Design review of a minibinder against a Stenotrophomonas DUF4189 protein

The target was a DUF4189 domain-containing protein from Stenotrophomonas.

Target sequence: MKRRLLDPMRVRGILAFALMMAGVAGAQDAPAGLPPPGTMSAQMPEGVEMFFSMAVSDADQQVSQNMGMSAAEARIRSLQECNGKHKGCVELVTFPLRNHCMGIAVDKKAKPNVRALFVNVAESTKTKPGELAAKSLEQCKAGGGAKCESQNDYCF

Starting binder sequence: MKKKKKKLIKKLKRYMKKIFKKKGEKTEEFIKFVEYFIEKFGLDDPFLLEFIRFMYWLWKVLK

All structures and outcomes described here were predicted by computation, and none was measured in an experiment.

The first candidate, F51E, was computed to be strongly unfavorable. Phe51, in the binder's third helix, had rested against target Met67, and with glutamate there the binder could not be placed reliably. Putting a charge against a nonpolar surface was the likely cost. The starting sequence remained the working design.

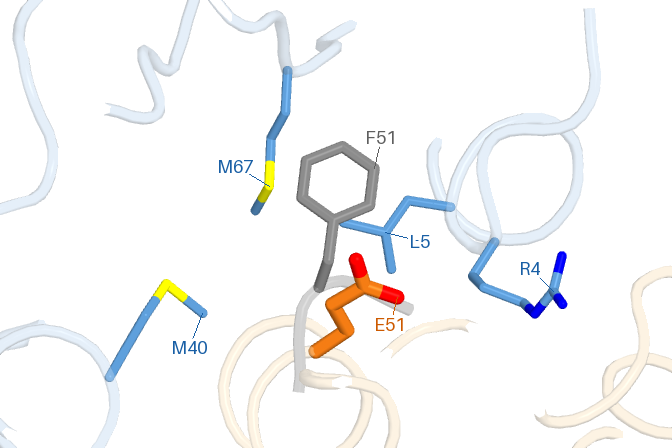
F51E near target Met40 and Met67, with the old side chain in gray, the new one in orange and target residues in blue. Each close-up shows one of several predicted models, with close polar atoms joined by dashes; the description keeps to bonds found in a majority of the models.

K63R, at the binder's C-terminus, came out neutral and was not kept. The binder shifted, but both residues hydrogen-bonded to target Lys108 through their backbone, an interaction that needs no particular side chain.

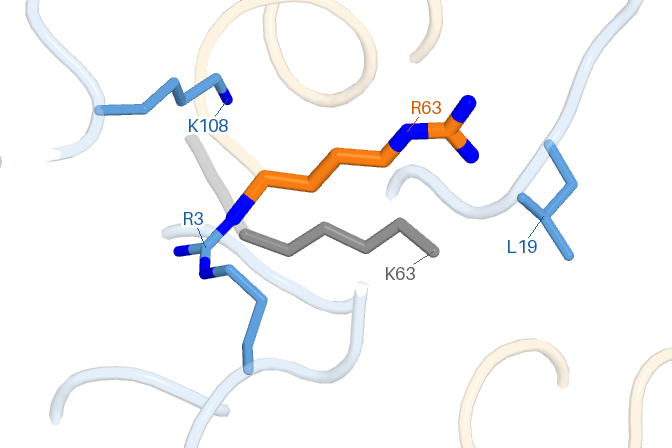
K63R with target Arg3, Leu19 and Lys108.

F37A+E50Y was computed to be favorable and became the working design. In the second helix, Ala37 gave up the contact Phe37 had made with target Met67. In the third, Tyr50 lost the glutamate's backbone hydrogen bond to target Tyr154, but kept target Thr39 and Met40 and also reached Pro35 and Gln43. The binder shifted, bringing its Tyr15 and Ile19 onto target Leu34 and Pro31 and parting its Trp57 from target Gln151. An aromatic ring plausibly suited the proline and methionine surface, although neither edit was tested alone.

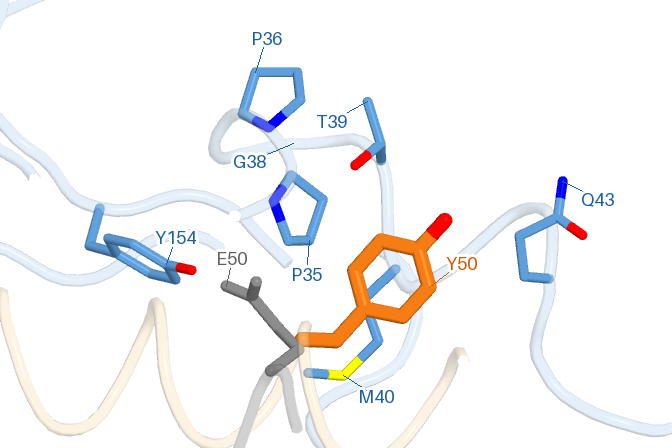
E50Y among target Pro35, Thr39, Met40, Gln43 and Tyr154.

Y56F+W57Y, both in the third helix, made no appreciable computed difference and was set aside. Phe56 still lay against target Asp29, Ala30 and Pro31, and Tyr57 against target Met102, Ile104 and Tyr154. Hydrogen bonds to the target backbone at Asp29 and Asn152 disappeared, suggesting that ring packing mattered more than those bonds.

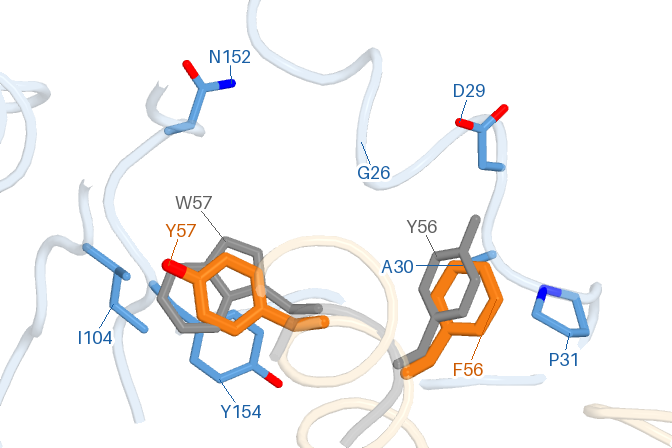
Y56F+W57Y with target Asp29, Pro31, Ile104, Asn152 and Tyr154.

For W57I+K60H the computed outcome was strongly unfavorable, and no dependable model of the complex emerged. Binder Trp57 had covered target Met102, Ile104 and Tyr154, whereas Lys60 had only grazed target Asp29 and Gln151. Loss of the large ring was the likelier cause, but the two edits could not be separated.

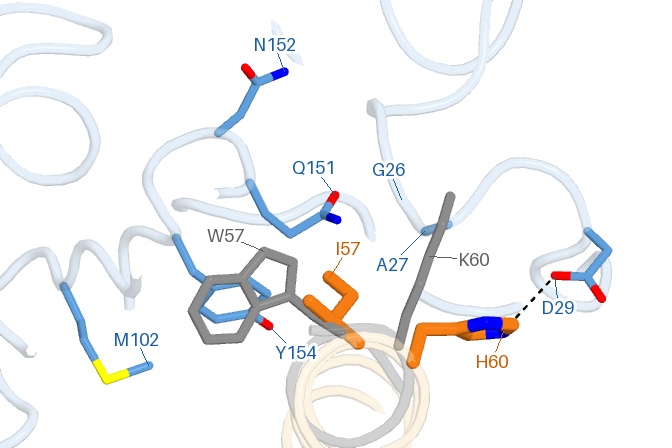
W57I+K60H beside target Asp29, Met102, Gln151 and Tyr154.

I19A+L43Q was computed to be unfavorable. Ile19, in the binder's first helix, had leaned on target Pro31, and Leu43, in a binder loop, had brushed target Met50. Neither replacement held a lasting contact, so one or both of these small nonpolar contacts probably contributed.

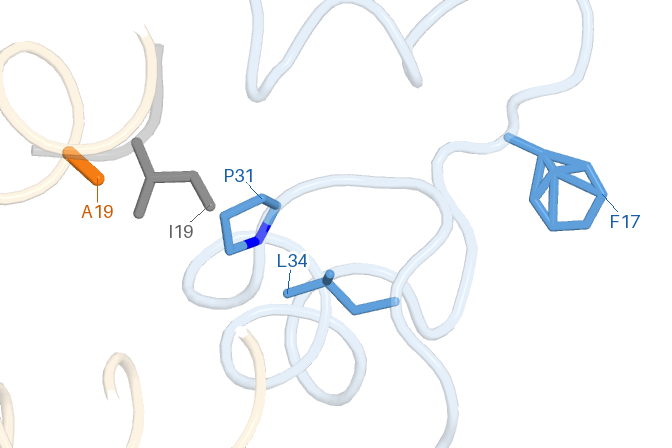
I19A near target Phe17, Pro31 and Leu34.

Y50D was unfavorable in the computation. Aspartate still touched target Pro35, Thr39 and Met40 and made a backbone hydrogen bond to Tyr154, but did not reach Gln43. The binder moved, and its Tyr15 and Ile19 left target Leu34 and Pro31. Tyrosine may therefore have helped hold the orientation that engaged the first helix.

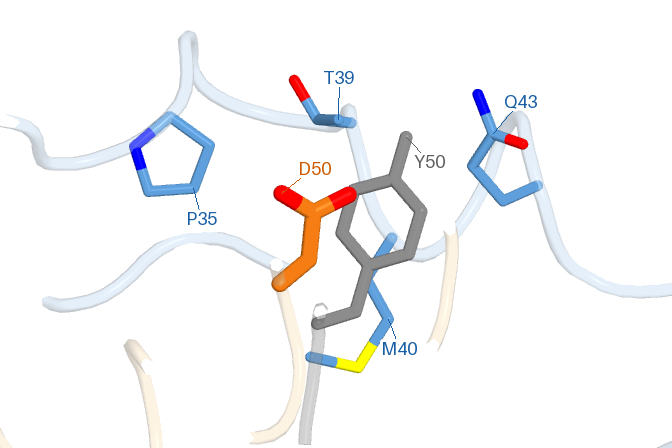
Y50D with target Pro35, Thr39, Met40 and Gln43.

The candidate E29A+L58E was computed to be unfavorable. Glu29, in the binder's second helix, had hydrogen-bonded to target Ser64 and Gln65 and formed a salt bridge with Lys85, despite the nearby negative charge of Glu81. Alanine lost that network. In the third helix, Glu58 replaced leucine's packing against target Gln65 with a hydrogen bond. Either edit could have carried the cost.

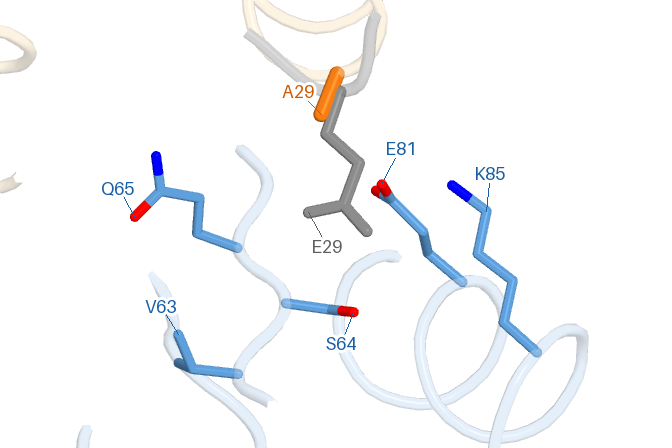
E29A facing target Ser64, Gln65, Glu81 and Lys85.

I52M+Y56M also gave an unfavorable prediction. Met52 lost the contact that isoleucine had made from the third helix with target Leu34. Met56 left target Asp29, Ala30 and Pro31 for Phe17, and binder Tyr15, Ile19 and Arg53 lost contacts with target Pro31 or Leu34. Together the flexible methionines seemed to hold this target loop less well than a branched side chain and a ring.

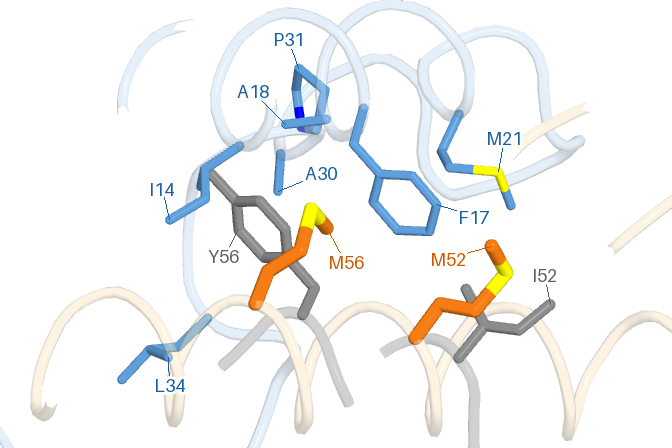
I52M+Y56M with target Phe17, Ala30, Pro31 and Leu34.

Y56L+L58E was computed to be unfavorable. Leu56 kept none of tyrosine's contacts with the target loop, and Glu58 only skimmed target Phe52, Met54 and Gln65. Binder Tyr15 and Ile19 again came off the loop. This fitted a preference for a ring at position 56, though the new charge at 58 could also have been responsible.

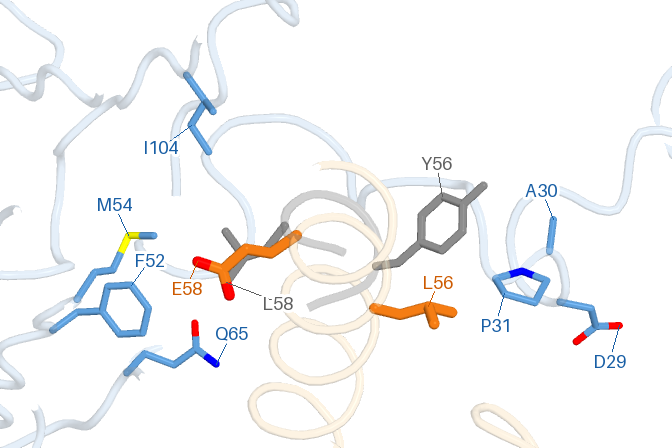
Y56L+L58E near target Asp29, Pro31, Phe52, Met54 and Gln65.

The single edit E29F came out unfavorable. Phenylalanine made only glancing contact with target Gln65 and Glu81, without the glutamate's hydrogen bonds or salt bridge, and binder Lys26 lost its bond to the backbone of target Val63. As with alanine, the result suggested that this polar patch needed a partner able to form such bonds.

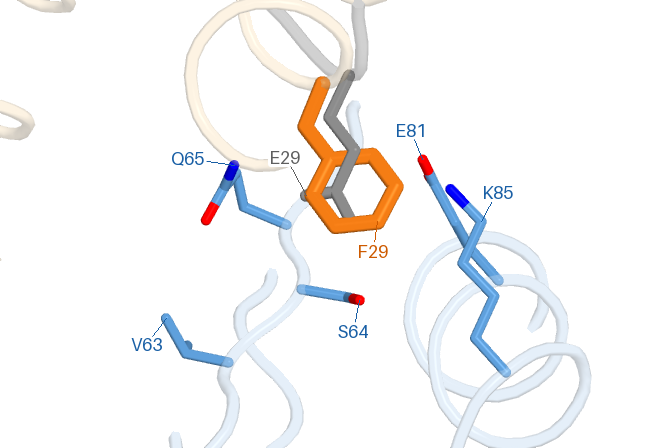
E29F beside target Val63, Ser64, Gln65, Glu81 and Lys85.

At the end of the third helix, L62R was computed to be unfavorable. Leucine had sat against target Val63 and Leu117. Arginine stayed on Val63 and hydrogen-bonded to its backbone and to target Gln65, but left Leu117, while binder Lys26 and Lys63 each lost a hydrogen bond. The new polar contacts apparently did not make up for the nonpolar fit.

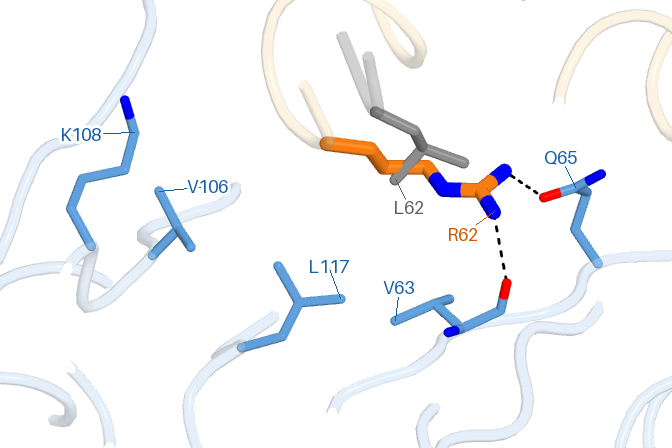
L62R among target Val63, Gln65, Lys108 and Leu117.

F33L, in the second helix, was computed to be favorable and joined F37A+E50Y in the working design. Both side chains contacted target Asn66 and Met67, but leucine touched Gln65 in place of Phe52. Binder Leu58 made the opposite exchange, from target Gln65 to Phe52. The smaller residue may have let Leu58 settle against a better-matched, nonpolar partner.

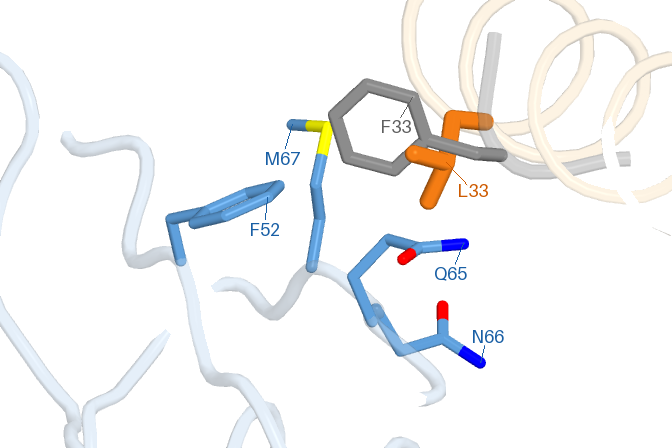
F33L with target Phe52, Gln65, Asn66 and Met67.

Y50D, made on the updated working design, was again computed to be unfavorable. Aspartate formed hydrogen bonds with target Thr39, Met40 and Tyr154, but lost tyrosine's packing against Pro35 and Gln43. Binder Phe47, Phe51 and Arg53 also shed contacts. Broad coverage of this surface appeared to be worth more than added hydrogen bonds.

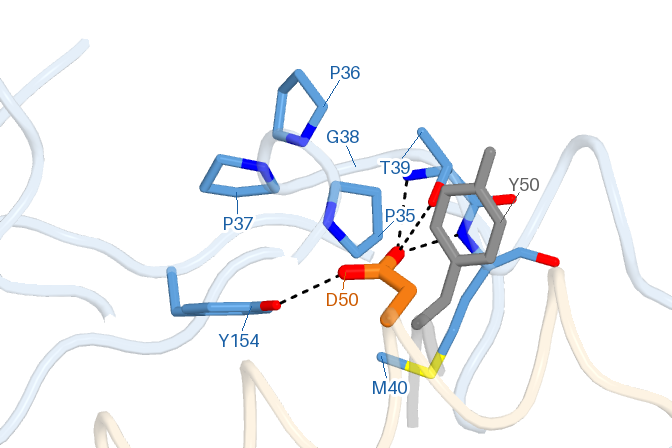
Y50D near target Pro35, Thr39, Met40 and Tyr154.

The prediction for W57Q was unfavorable. Glutamine stayed against target Tyr154 and hydrogen-bonded to Gln151, but lost Met102, Ile104 and the bond to the Asn152 backbone. Tyrosine had lost that same bond in a neutral candidate, so the missing nonpolar packing was the better explanation.

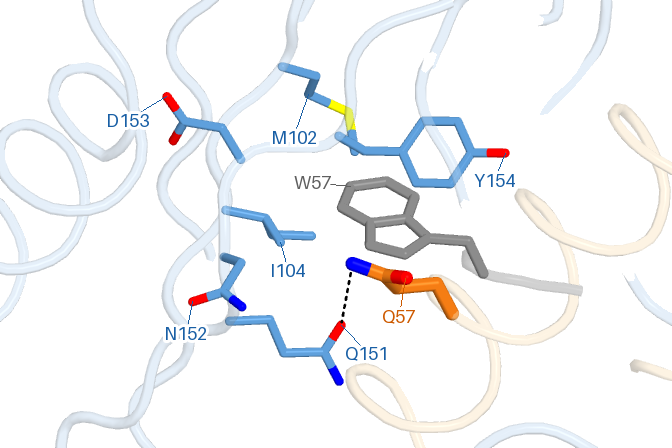
W57Q with target Met102, Ile104, Gln151, Asn152 and Tyr154.

K63N was computed to be neutral and was not adopted. Asparagine lost the backbone hydrogen bond to target Lys108 and only brushed that residue, suggesting that the binder's terminal position contributed little.

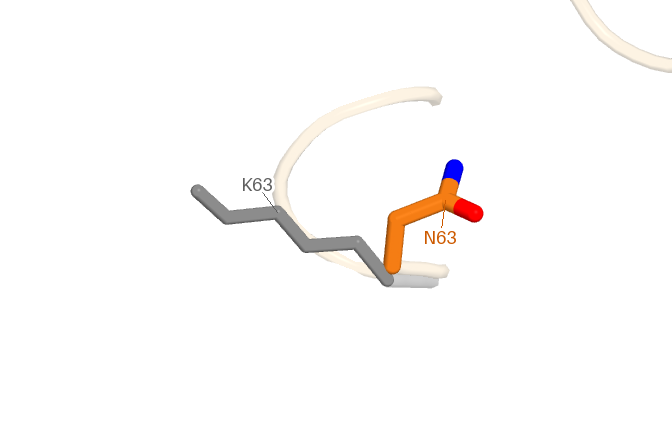
K63N, with no target residue near enough to be drawn.

M55Q+V61T, both in the third helix, left the prediction essentially unchanged and was not kept. Gln55 traded methionine's contact with target Phe52 for a hydrogen bond to Gln65. Thr61 stayed on target Ile104 and hydrogen-bonded to Gln151, which valine had simply rested against. Binder Lys26 and Glu29 lost their bonds to target Gln65, so gains and losses may have cancelled.

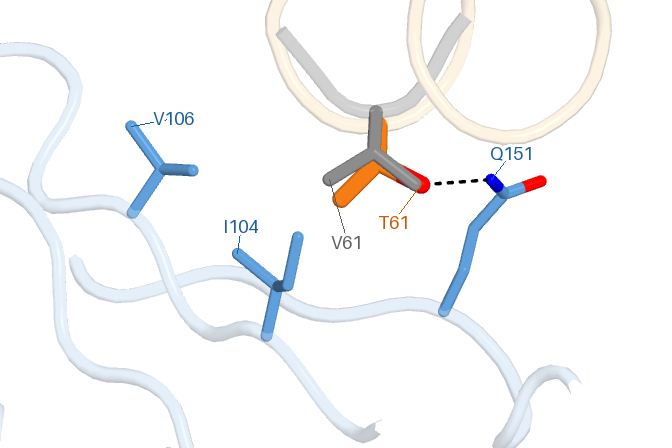
V61T beside target Ile104, Val106 and Gln151.

V61T alone was likewise computed to be neutral, and the working design stood. Threonine kept the contact with target Ile104, bonded to Gln151 and added a backbone hydrogen bond to target Lys108. Its branched shape, close to valine's, probably preserved the fit.

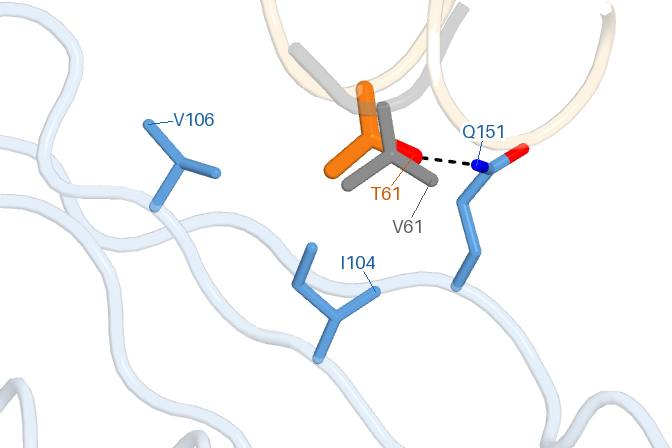
V61T as a single edit, with target Ile104, Val106 and Gln151.

The best design overall carried F33L+F37A+E50Y. It was computed to be far more favorable than the start, and its interface was predicted with confidence.

Final binder sequence: MKKKKKKLIKKLKRYMKKIFKKKGEKTEEFIKLVEYAIEKFGLDDPFLLYFIRFMYWLWKVLK

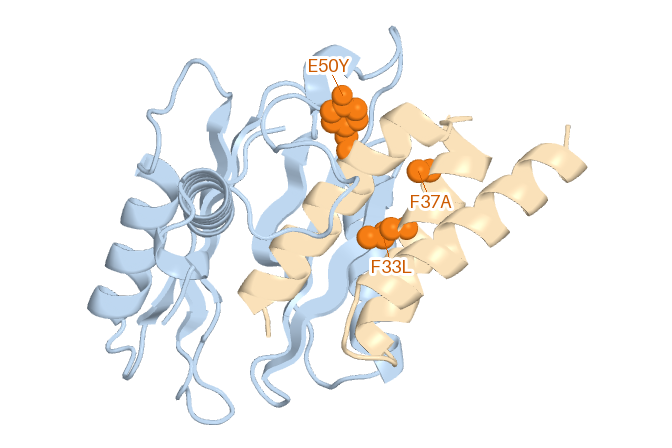
The whole final complex, with the target in pale blue, the binder in pale orange and side chains that differ from the start as orange spheres.

The predictions favored a binder whose third helix presented a broad aromatic and nonpolar face. They preferred tyrosine to aspartate at position 50, over target Pro35, Thr39, Met40 and Gln43, and phenylalanine to glutamate at 51, against target Met67. Position 57 did best with an aromatic ring across target Met102, Ile104 and Tyr154, and position 62 with leucine against target Val63 and Leu117. A ring at 56 and nonpolar residues at 19, 43, 52 and 58 were supported only by paired edits. Binder Phe41, Phe47, Arg53 and Phe54 made extensive modelled contacts but were never varied.

On the second helix, the predictions favored leucine over phenylalanine at 33, accepted alanine at 37 alongside Tyr50, and preferred glutamate at 29, facing target Gln65 and Lys85. Positions 55, 61 and 63 tolerated the polar replacements tried. The edits to avoid were those that stripped the polar network at 29 or put charged or polar side chains in place of the packing residues at 50, 51, 57 and 62, even where the model offered new hydrogen bonds in return.